# A nanobody against a SnoaL-like domain-containing protein

The target is a SnoaL-like domain-containing protein from Sphingomonadaceae.

Target sequence: MKSLSEIVSSFMGTFNVGDYEAMLEFISDTAVYIDPNGIEHKGRAAVGEALAPGFAVSDSKSHYEVTATMIDEDQSMGLVTWTLLITAPDETQSSIDGLDILHVRDGKIILKDAFCKANEIAVRQVA

Starting nanobody, numbered sequentially along the chain: QVQLVESGGGLVQAGGSLRLSCAASGRPISKYAVGWFRQAQGKEREFVATINGIGDSTYYTNSVKGRFTISRDDATNTVYLQMNSLKPEDTAIYYCAATDPFFPWLLISQGLYAYWGQGTQVTVSS

A model of the two together, with the target as the first chain:
């Protein structure tokens, strides 16, 4: 039985290894992925479709540098901060800082709630 | 290198439809994520829709969701934007752009796109 810490670190590691099927094994049938733009992807199929392009073979290279991990055993969640580095074929580098809040049940991700920093802060209108 | 040419723009009445085409040459469009962006007069260029070359992943800005459909035809090396129920606020120059496949949430950033067309004008009259 994997610990919560092992589940979180192994899940995040699939993004650097590029192992799409391994990533999917961590996803609950009823999981929700909320992307950094606030779009919800509900269910394993939708989550897989939303994440699949990040696992594709590409002329660009990407790498998640995990900068911190915090585990809350009582709430069955992990908070992972990261920097995503993108290197274009011409060697131009771009980066985005962000985090994921991951909720786990029965060894699987039930919620991946993602956030990132932007160059400009947008204010949302409250109805 | 890939070259992109948009076509299909024009003048249409509100409630009408247009289909934009983004024809690619040089490399297969299936190797790229392709996005549509638009720029209204006096405004910043904004994201409209994107389709990845791998997987069936599409992504739309909220104001066009349900009205616009992005699609890809690998046989003709072309990406389409079907625009239905057009409104005057859809008036803009529409650009197609291409880059490597990435997570859809990244593909809203025009700075990620390496290749751009020259644009096609869409004008929706009330």
């Amino acid at each position: 039985m994997k610990s919560l810490s092992e589940i979180v670190s192994s899940f995040m590691g699939t993004f650097n290894v590029g192992d799409y099927e391994a990533m999917l094994e961590f996803i609950s049938d009823t999981a929700v992925y909320i992307d950094p733009n606030g779009i919800e992807h509900k269910g394993r199929a939708a989550v897989g479709e939303a994440l699949a392009p990040g696992f594709a073979v590409s002329d660009s290279k990407s790498h998640y540098e995990v900068t911190a991990t915090m585990i809350d055993e009582d709430q069955s969640m992990g908070l992972v901060t990261w920097t995503l580095l993108i290197t274009a074929p011409d060697e131009t580098q771009s980066s985005i800082d962000g985090l994921d809040i991951l909720h786990v049940r029965d060894g699987k991700i039930i919620l991946k709630d993602a956030f990132c920093k932007a160059n400009e802060i947008a204010v949302r209108q409250v109805a | 290198q890939v070259q992109l040419v948009e076509s299909g723009g024009g003048l249409v009445q509100a409630g009408g439809s247009l289909r934009l085409s983004c024809a690619a040459s040089g490399r297969p469009i299936s190797k790229y994520a392709v996005g549509w962006f638009r720029q209204a007069q006096g405004k910043e260029r904004e994201f409209v829709a994107t389709i990845n070359g791998i997987g069936d992943s599409t992504y739309y800005t909220n104001s066009v969701k349900g009205r616009f459909t992005i699609s890809r035809d690998d046989a003709t090396n072309t990406v389409y934007l079907q625009m239905n129920s057009l409104k005057p606020e859809d008036t803009a120059i529409y650009y197609c752009a291409a880059t490597d496949p990435f997570f859809p949430w990244l593909l809203i950033s025009q700075g990620l796109y390496a290749y751009w067309g020259q644009g096609t004008q869409v004008t929706v009259s009330s």

Every structure and every effect on binding described here comes from computation, not from experiment.

## CDR2 and the middle of CDR3

Problem: In the binder's CDR2, Y59 hydrogen-bonds to target D35 and N37 and lies against I39. In CDR3, F102 rests on target I86 and L106 on target I96. After Y59R/F102W/L106P, how well does this nanobody bind?

Solution: Probably far less well than before. The mutant cannot be placed confidently on the target, so its contacts are unknown. Proline may distort CDR3, but any of the substitutions could be responsible.

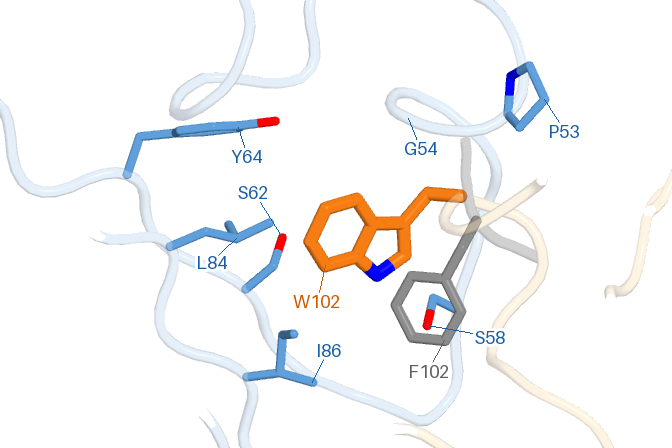
F102W near target P53, S58 and I86, with the old side chain gray, the new one orange and target residues blue. Throughout, dashed lines are the polar contacts of just the one model drawn; the description keeps to bonds found in a majority of the models.

Problem: Binder I54 and P101 both touch target A56, while F103 nestles among target F15, L51, G54 and Y64. Does I54V/P101N/F103I sacrifice binding strength?

Solution: No, predicted strength improves, and this mutant becomes the parent sequence. V54 meets target P53 and A56, N101 hydrogen-bonds to target S62, and I103 only grazes its surroundings. Binder Y59 loses its bond to target D35, while binder D100 and F102 reach target P89 and P53, respectively. The loop may sit better overall, though no single substitution can be credited.

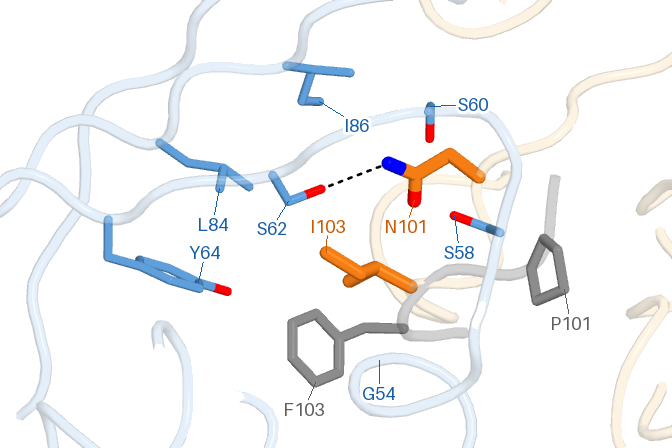
F103I and P101N beside target G54, S62, Y64 and L84.

## Around the target's S58–S60 loop

Problem: Binder D100 makes backbone hydrogen bonds to target S58 and S60 and touches P89 and the like-charged D59. Binder F102 lies against target P53 and S58, and L112 brushes target I86. Should I prioritize D100V/F102Y/L112G when choosing which binders to make?

Solution: No, deprioritize it; predicted binding falls. V100 touches target A88 and P89 but loses the bond to S58, Y102 leaves target P53, and G112 makes no lasting contact. Binder R27 also loses its salt bridge to target D59. These losses may outweigh the removal of charge repulsion.

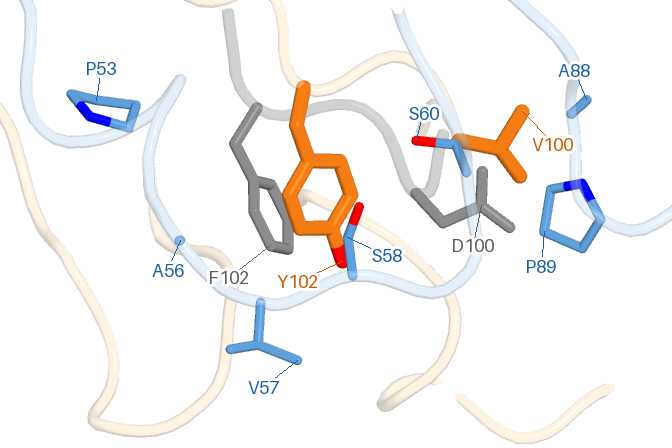
D100V and F102Y with target P53, S58, S60 and P89.

Problem: Binder D100 sits by target S58–S60, P104 against target P53, and L106 against target I96. How does D100G/P104F/L106P look for binding?

Solution: Very poor; predicted binding deteriorates sharply, and no reliable complex emerges. Adding a glycine and moving a proline could reshape CDR3. L106P also appears in the first mutant, making it a suspect, though it is never tested alone.

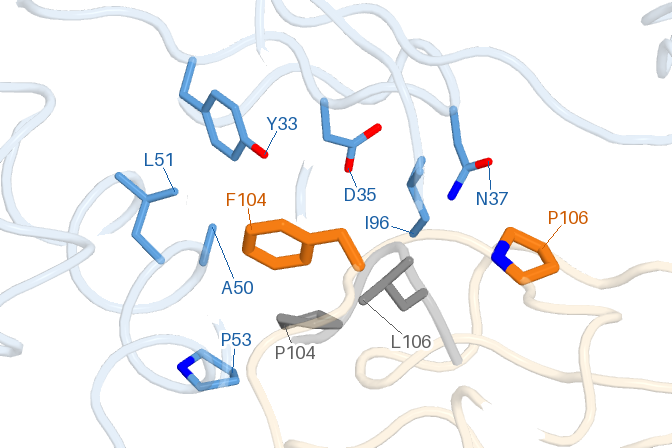
P104F and L106P near target N37, A50, P53 and I96.

Problem: Binder D100 holds its negative charge near target D59, and Q110, also in CDR3, has no consistent target contact. Is the D100N/Q110E mutant worse at binding than the parent sequence?

Solution: Yes, it is predicted to be much worse. N100 still touches target D59 and P89 and keeps the backbone bond to S58, though not to S60. E110 makes no lasting contact. These small differences do not explain so large a drop.

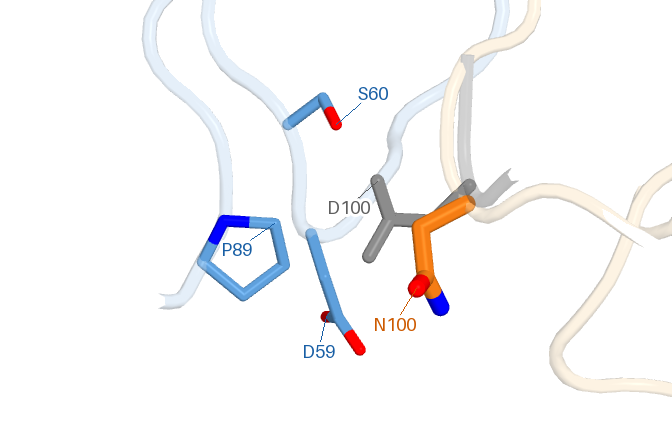
D100N beside target D59, S60 and P89.

Problem: Binder A33, in CDR1, has no regular contact with the target. So if I introduce A33S, does binding go down?

Solution: No, it is expected to hold about steady. S33 also stays off the target, so its hydroxyl probably has little to offer. The parent sequence keeps alanine.

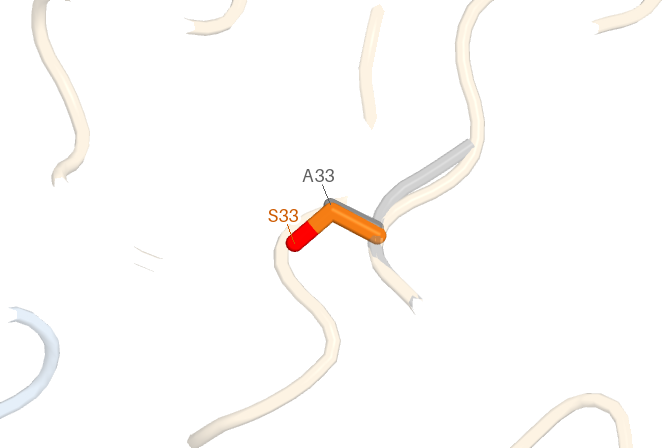
A33S, with no target residue close enough to draw.

Problem: Binder N101 hydrogen-bonds to target S62, and I103 lightly touches target G54, S62, Y64 and L84. After N101L/I103L, how well does the nanobody bind?

Solution: Probably less well than before. L101 lies against target S58, S60, S62 and I86, but its side chain cannot hydrogen-bond. L103 remains loosely engaged, and binder V54 loses target P53 and A56. A greasy side chain may suit this serine-rich patch poorly, although N101L is not isolated.

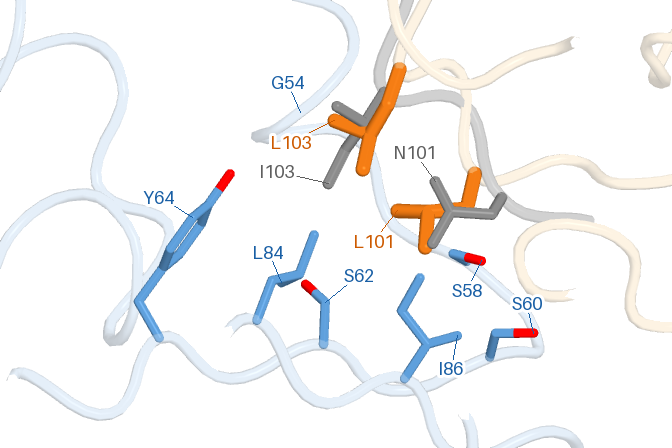
N101L and I103L among target S58, S60, S62 and L84.

Problem: Binder R27, in CDR1, forms a salt bridge with target D59. Binder Y59 touches target I39, and F102 touches target P53 and S58. Does R27T/Y59H/F102Y sacrifice binding strength?

Solution: Yes, a great deal of predicted strength is sacrificed. T27 and H59 make no lasting contact, and Y102 keeps target P53 but not S58. Losing the positive partner for target D59 is a plausible cause, especially with binder D100 still nearby.

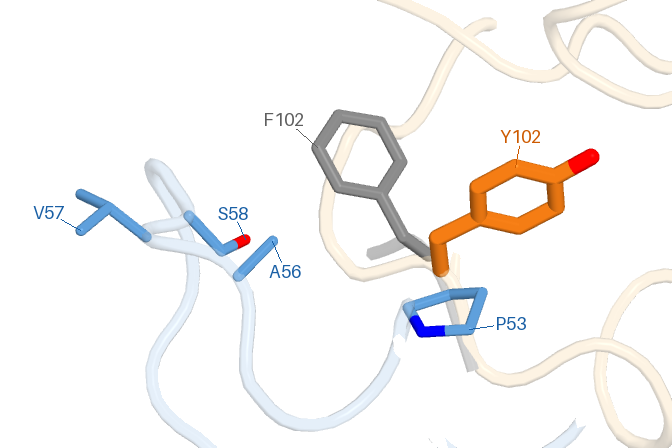
F102Y next to target P53, A56, V57 and S58.

## The flanks of CDR3 and their neighbours

Problem: Binder Y59 leans on target I39, while L112, late in CDR3, just reaches target I86. Should I prioritize Y59S/L112I when choosing which binders to make?

Solution: Yes, prioritize it; predicted binding rises, and it becomes the parent sequence. S59 gives up the target contact, while I112 settles against target I86. Isoleucine's branching may fit this hydrophobic strand residue better, though the substitutions are not separated. The tyrosine appears dispensable here.

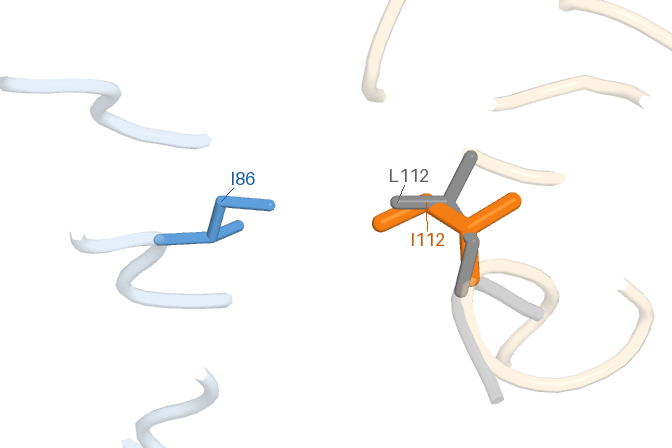
L112I beside target I86.

Problem: Binder D100 still touches target P89 and the like-charged D59, with backbone bonds to S58 and S60. How does D100A look for binding?

Solution: Promising: predicted binding improves, and the substitution is carried forward. A100 keeps the bond to target S58 and the contacts with D59 and P89. Binder K31 gains a salt bridge to target D59, and binder N101 a hydrogen bond to target S60. Relief of repulsion probably helps, but the mutants carrying neutral valine, glycine or asparagine here lost ground, so side-chain shape or their other substitutions must also matter.

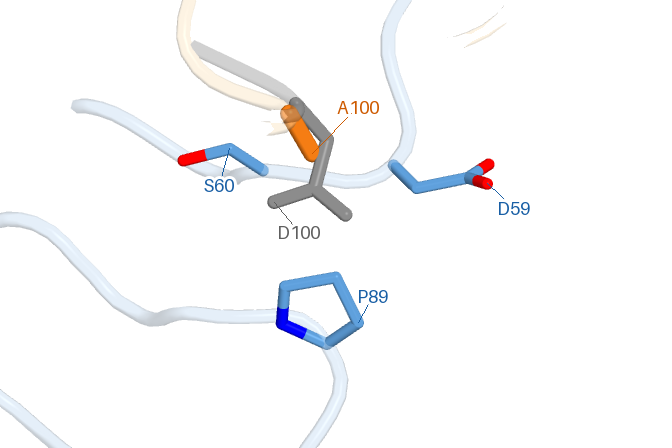
D100A beside target D59, S60 and P89.

Problem: Binder N52, in CDR2, grazes target P53, and L106 rests on target I96. Is the N52L/L106F mutant worse at binding than the parent sequence?

Solution: Yes, it is predicted to be far worse, with no dependable placement on the target. Phenylalanine may fit poorly against the target's strands, or N52 may help shape CDR2; there are no contacts to settle the question.

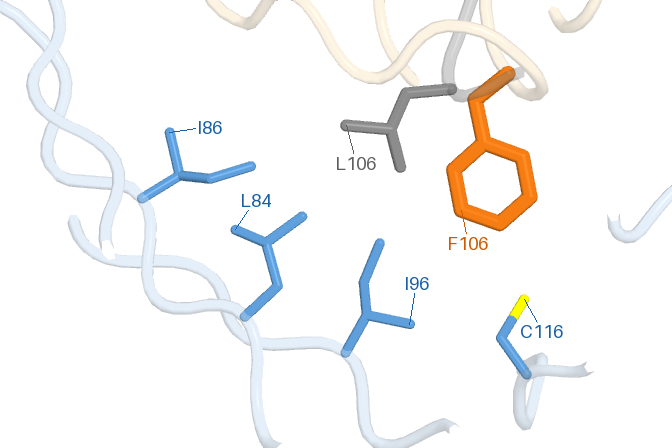
L106F near target L84, I86, I96 and C116.

Problem: Binder L106 meets target I96, and I112 meets target I86. So if I introduce L106V/I112V, does binding go down?

Solution: Yes, it drops steeply in the prediction, and the binding mode becomes uncertain. Both substitutions shorten a hydrophobic side chain, which could leave gaps against the target's isoleucines.

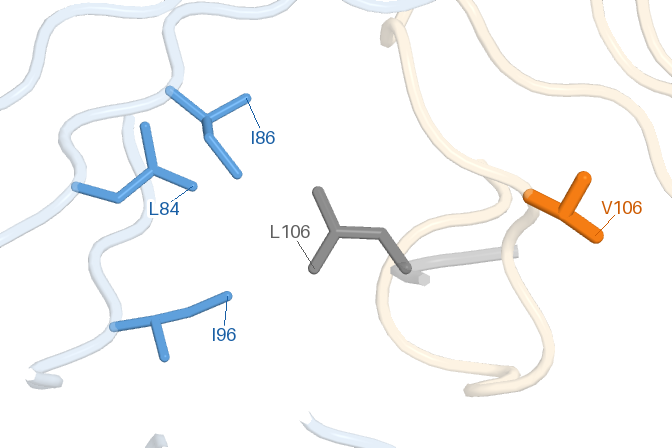
L106V, overlaid on the parent's pose, near target L84, I86 and I96.

## CDR3 between the target's helix and strands

Problem: Binder P104 touches target P53, while A33 and A114 have no regular target contact. After A33S/P104L/A114D, how well does the nanobody bind?

Solution: Probably better than before, and this mutant becomes the parent sequence. L104 reaches the target's helical A50, D114 brushes target A88 and P89, and S33 stays clear. Binder L106 loosens against target I96. Since A33S alone changed little earlier, the gain more likely comes from P104L, A114D or both.

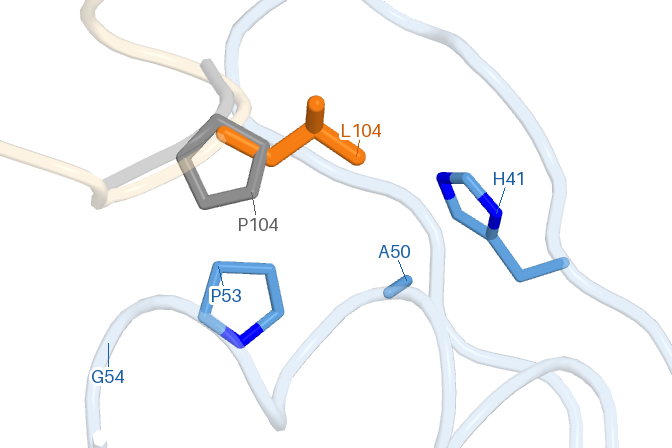
P104L near target H41, A50, P53 and G54.

Problem: Binder A100 lies along target S58–S60 and P89, and D114 skims target A88 and P89. Binder W105 fits among target D35, P36, W82, L84, I96 and C116, with a backbone bond to N37. Does A100S/W105Y/D114F sacrifice binding strength?

Solution: Yes, predicted strength falls greatly. S100 hydrogen-bonds to target S58 and S60, and F114 covers target S60, A88 and P89, but Y105 retains only target P36 and C116. Tyrosine probably cannot fill the largely hydrophobic pocket as tryptophan does, although the other substitutions may contribute.

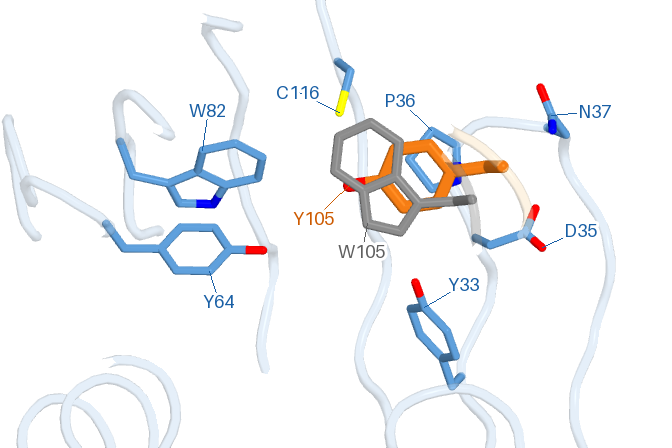
W105Y among target D35, P36, N37, W82 and C116.

Problem: Binder F102 lies against target P53 and S58, I103 grazes target G54 and S62, and Y115 grazes target P89. Should I prioritize F102W/I103T/Y115N when choosing which binders to make?

Solution: No, deprioritize it; predicted binding falls a long way. The binder shifts: W102 moves to target S60, K61, S62 and I86, T103 skims the target around A50–G54, and N115 loses contact. Binder A100 loses its bond to target S58, and binder E44 approaches the like-charged target E120. The larger ring or the polar threonine may unseat the loop.

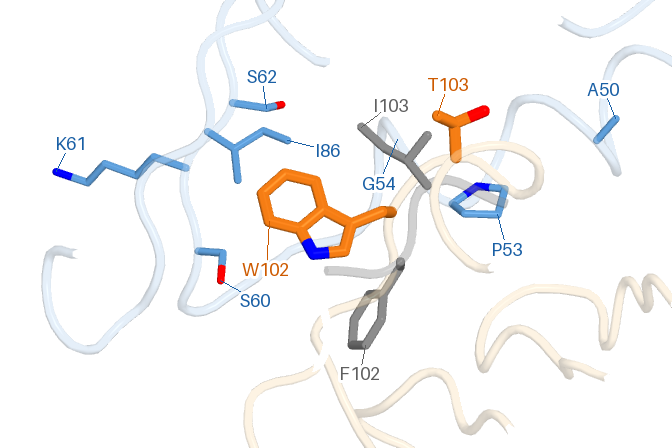
F102W and I103T near target P53, G54, S62 and I86.

Problem: Binder L106 now touches target L84, I86 and I96 only lightly. How does L106V look for binding?

Solution: Poor; predicted binding deteriorates. V106 still brushes target L84 and I96 but misses I86, and binder E44 again nears target E120. This isolated substitution suggests that leucine's reach matters even when its contacts are light.

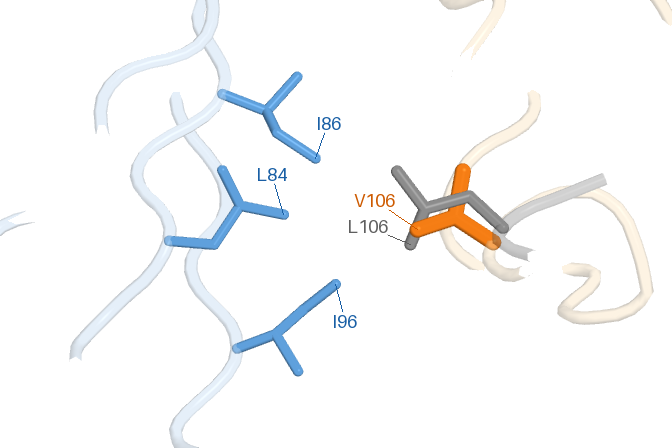
L106V beside target L84, I86 and I96.

Problem: Binder K31 forms a salt bridge with target D59, and N101 hydrogen-bonds to target S60 and S62. Is the K31R/N101G mutant worse at binding than the parent sequence?

Solution: Yes, it is predicted to be worse. R31 preserves the salt bridge, but G101 merely grazes target S58 and S60. Losing the asparagine's hydrogen bonds is the likelier cause, consistent with the earlier N101L mutant.

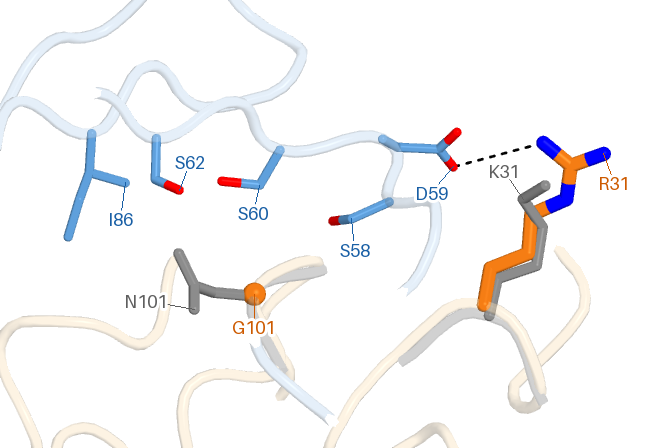
N101G and K31R near target S58, D59, S60 and S62.

## The whole interface

The best design carries A33S/I54V/Y59S/D100A/P101N/F103I/P104L/L112I/A114D. It is predicted to bind far better than the starting nanobody, with a confidently modelled interface.

Final sequence: QVQLVESGGGLVQAGGSLRLSCAASGRPISKYSVGWFRQAQGKEREFVATINGVGDSTSYTNSVKGRFTISRDDATNTVYLQMNSLKPEDTAIYYCAATANFILWLLISQGIYDYWGQGTQVTVSS

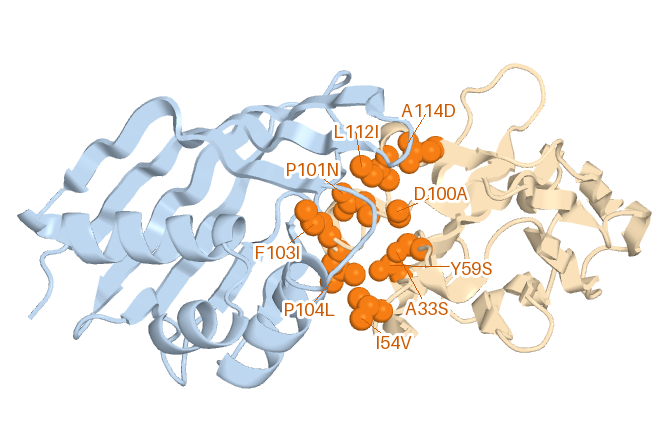
The final complex, with the target pale blue, the binder pale orange and side chains that differ from the start as orange spheres.

The predictions favor an interface carried mainly by CDR3. On the target's strands, they favor binder W105 in the pocket around W82, I96 and C116, with leucine at binder position 106 and isoleucine at 112 near target I86. Toward the target's helix, they favor hydrophobic binder residues: V54 and F102 on target P53, and L104 on target A50.

At the target's S58–S62 stretch, the predictions favor positive binder residues R27 and K31 for target D59, a small neutral alanine at binder position 100, and asparagine at 101 to hydrogen-bond with target S60 and S62.

They disfavor aspartate at binder position 100 and valine at 106, each compared in a single substitution. With less certainty, because other substitutions came along, they also disfavor losing binder R27, N101 or W105, enlarging F102, and placing proline or phenylalanine at 106.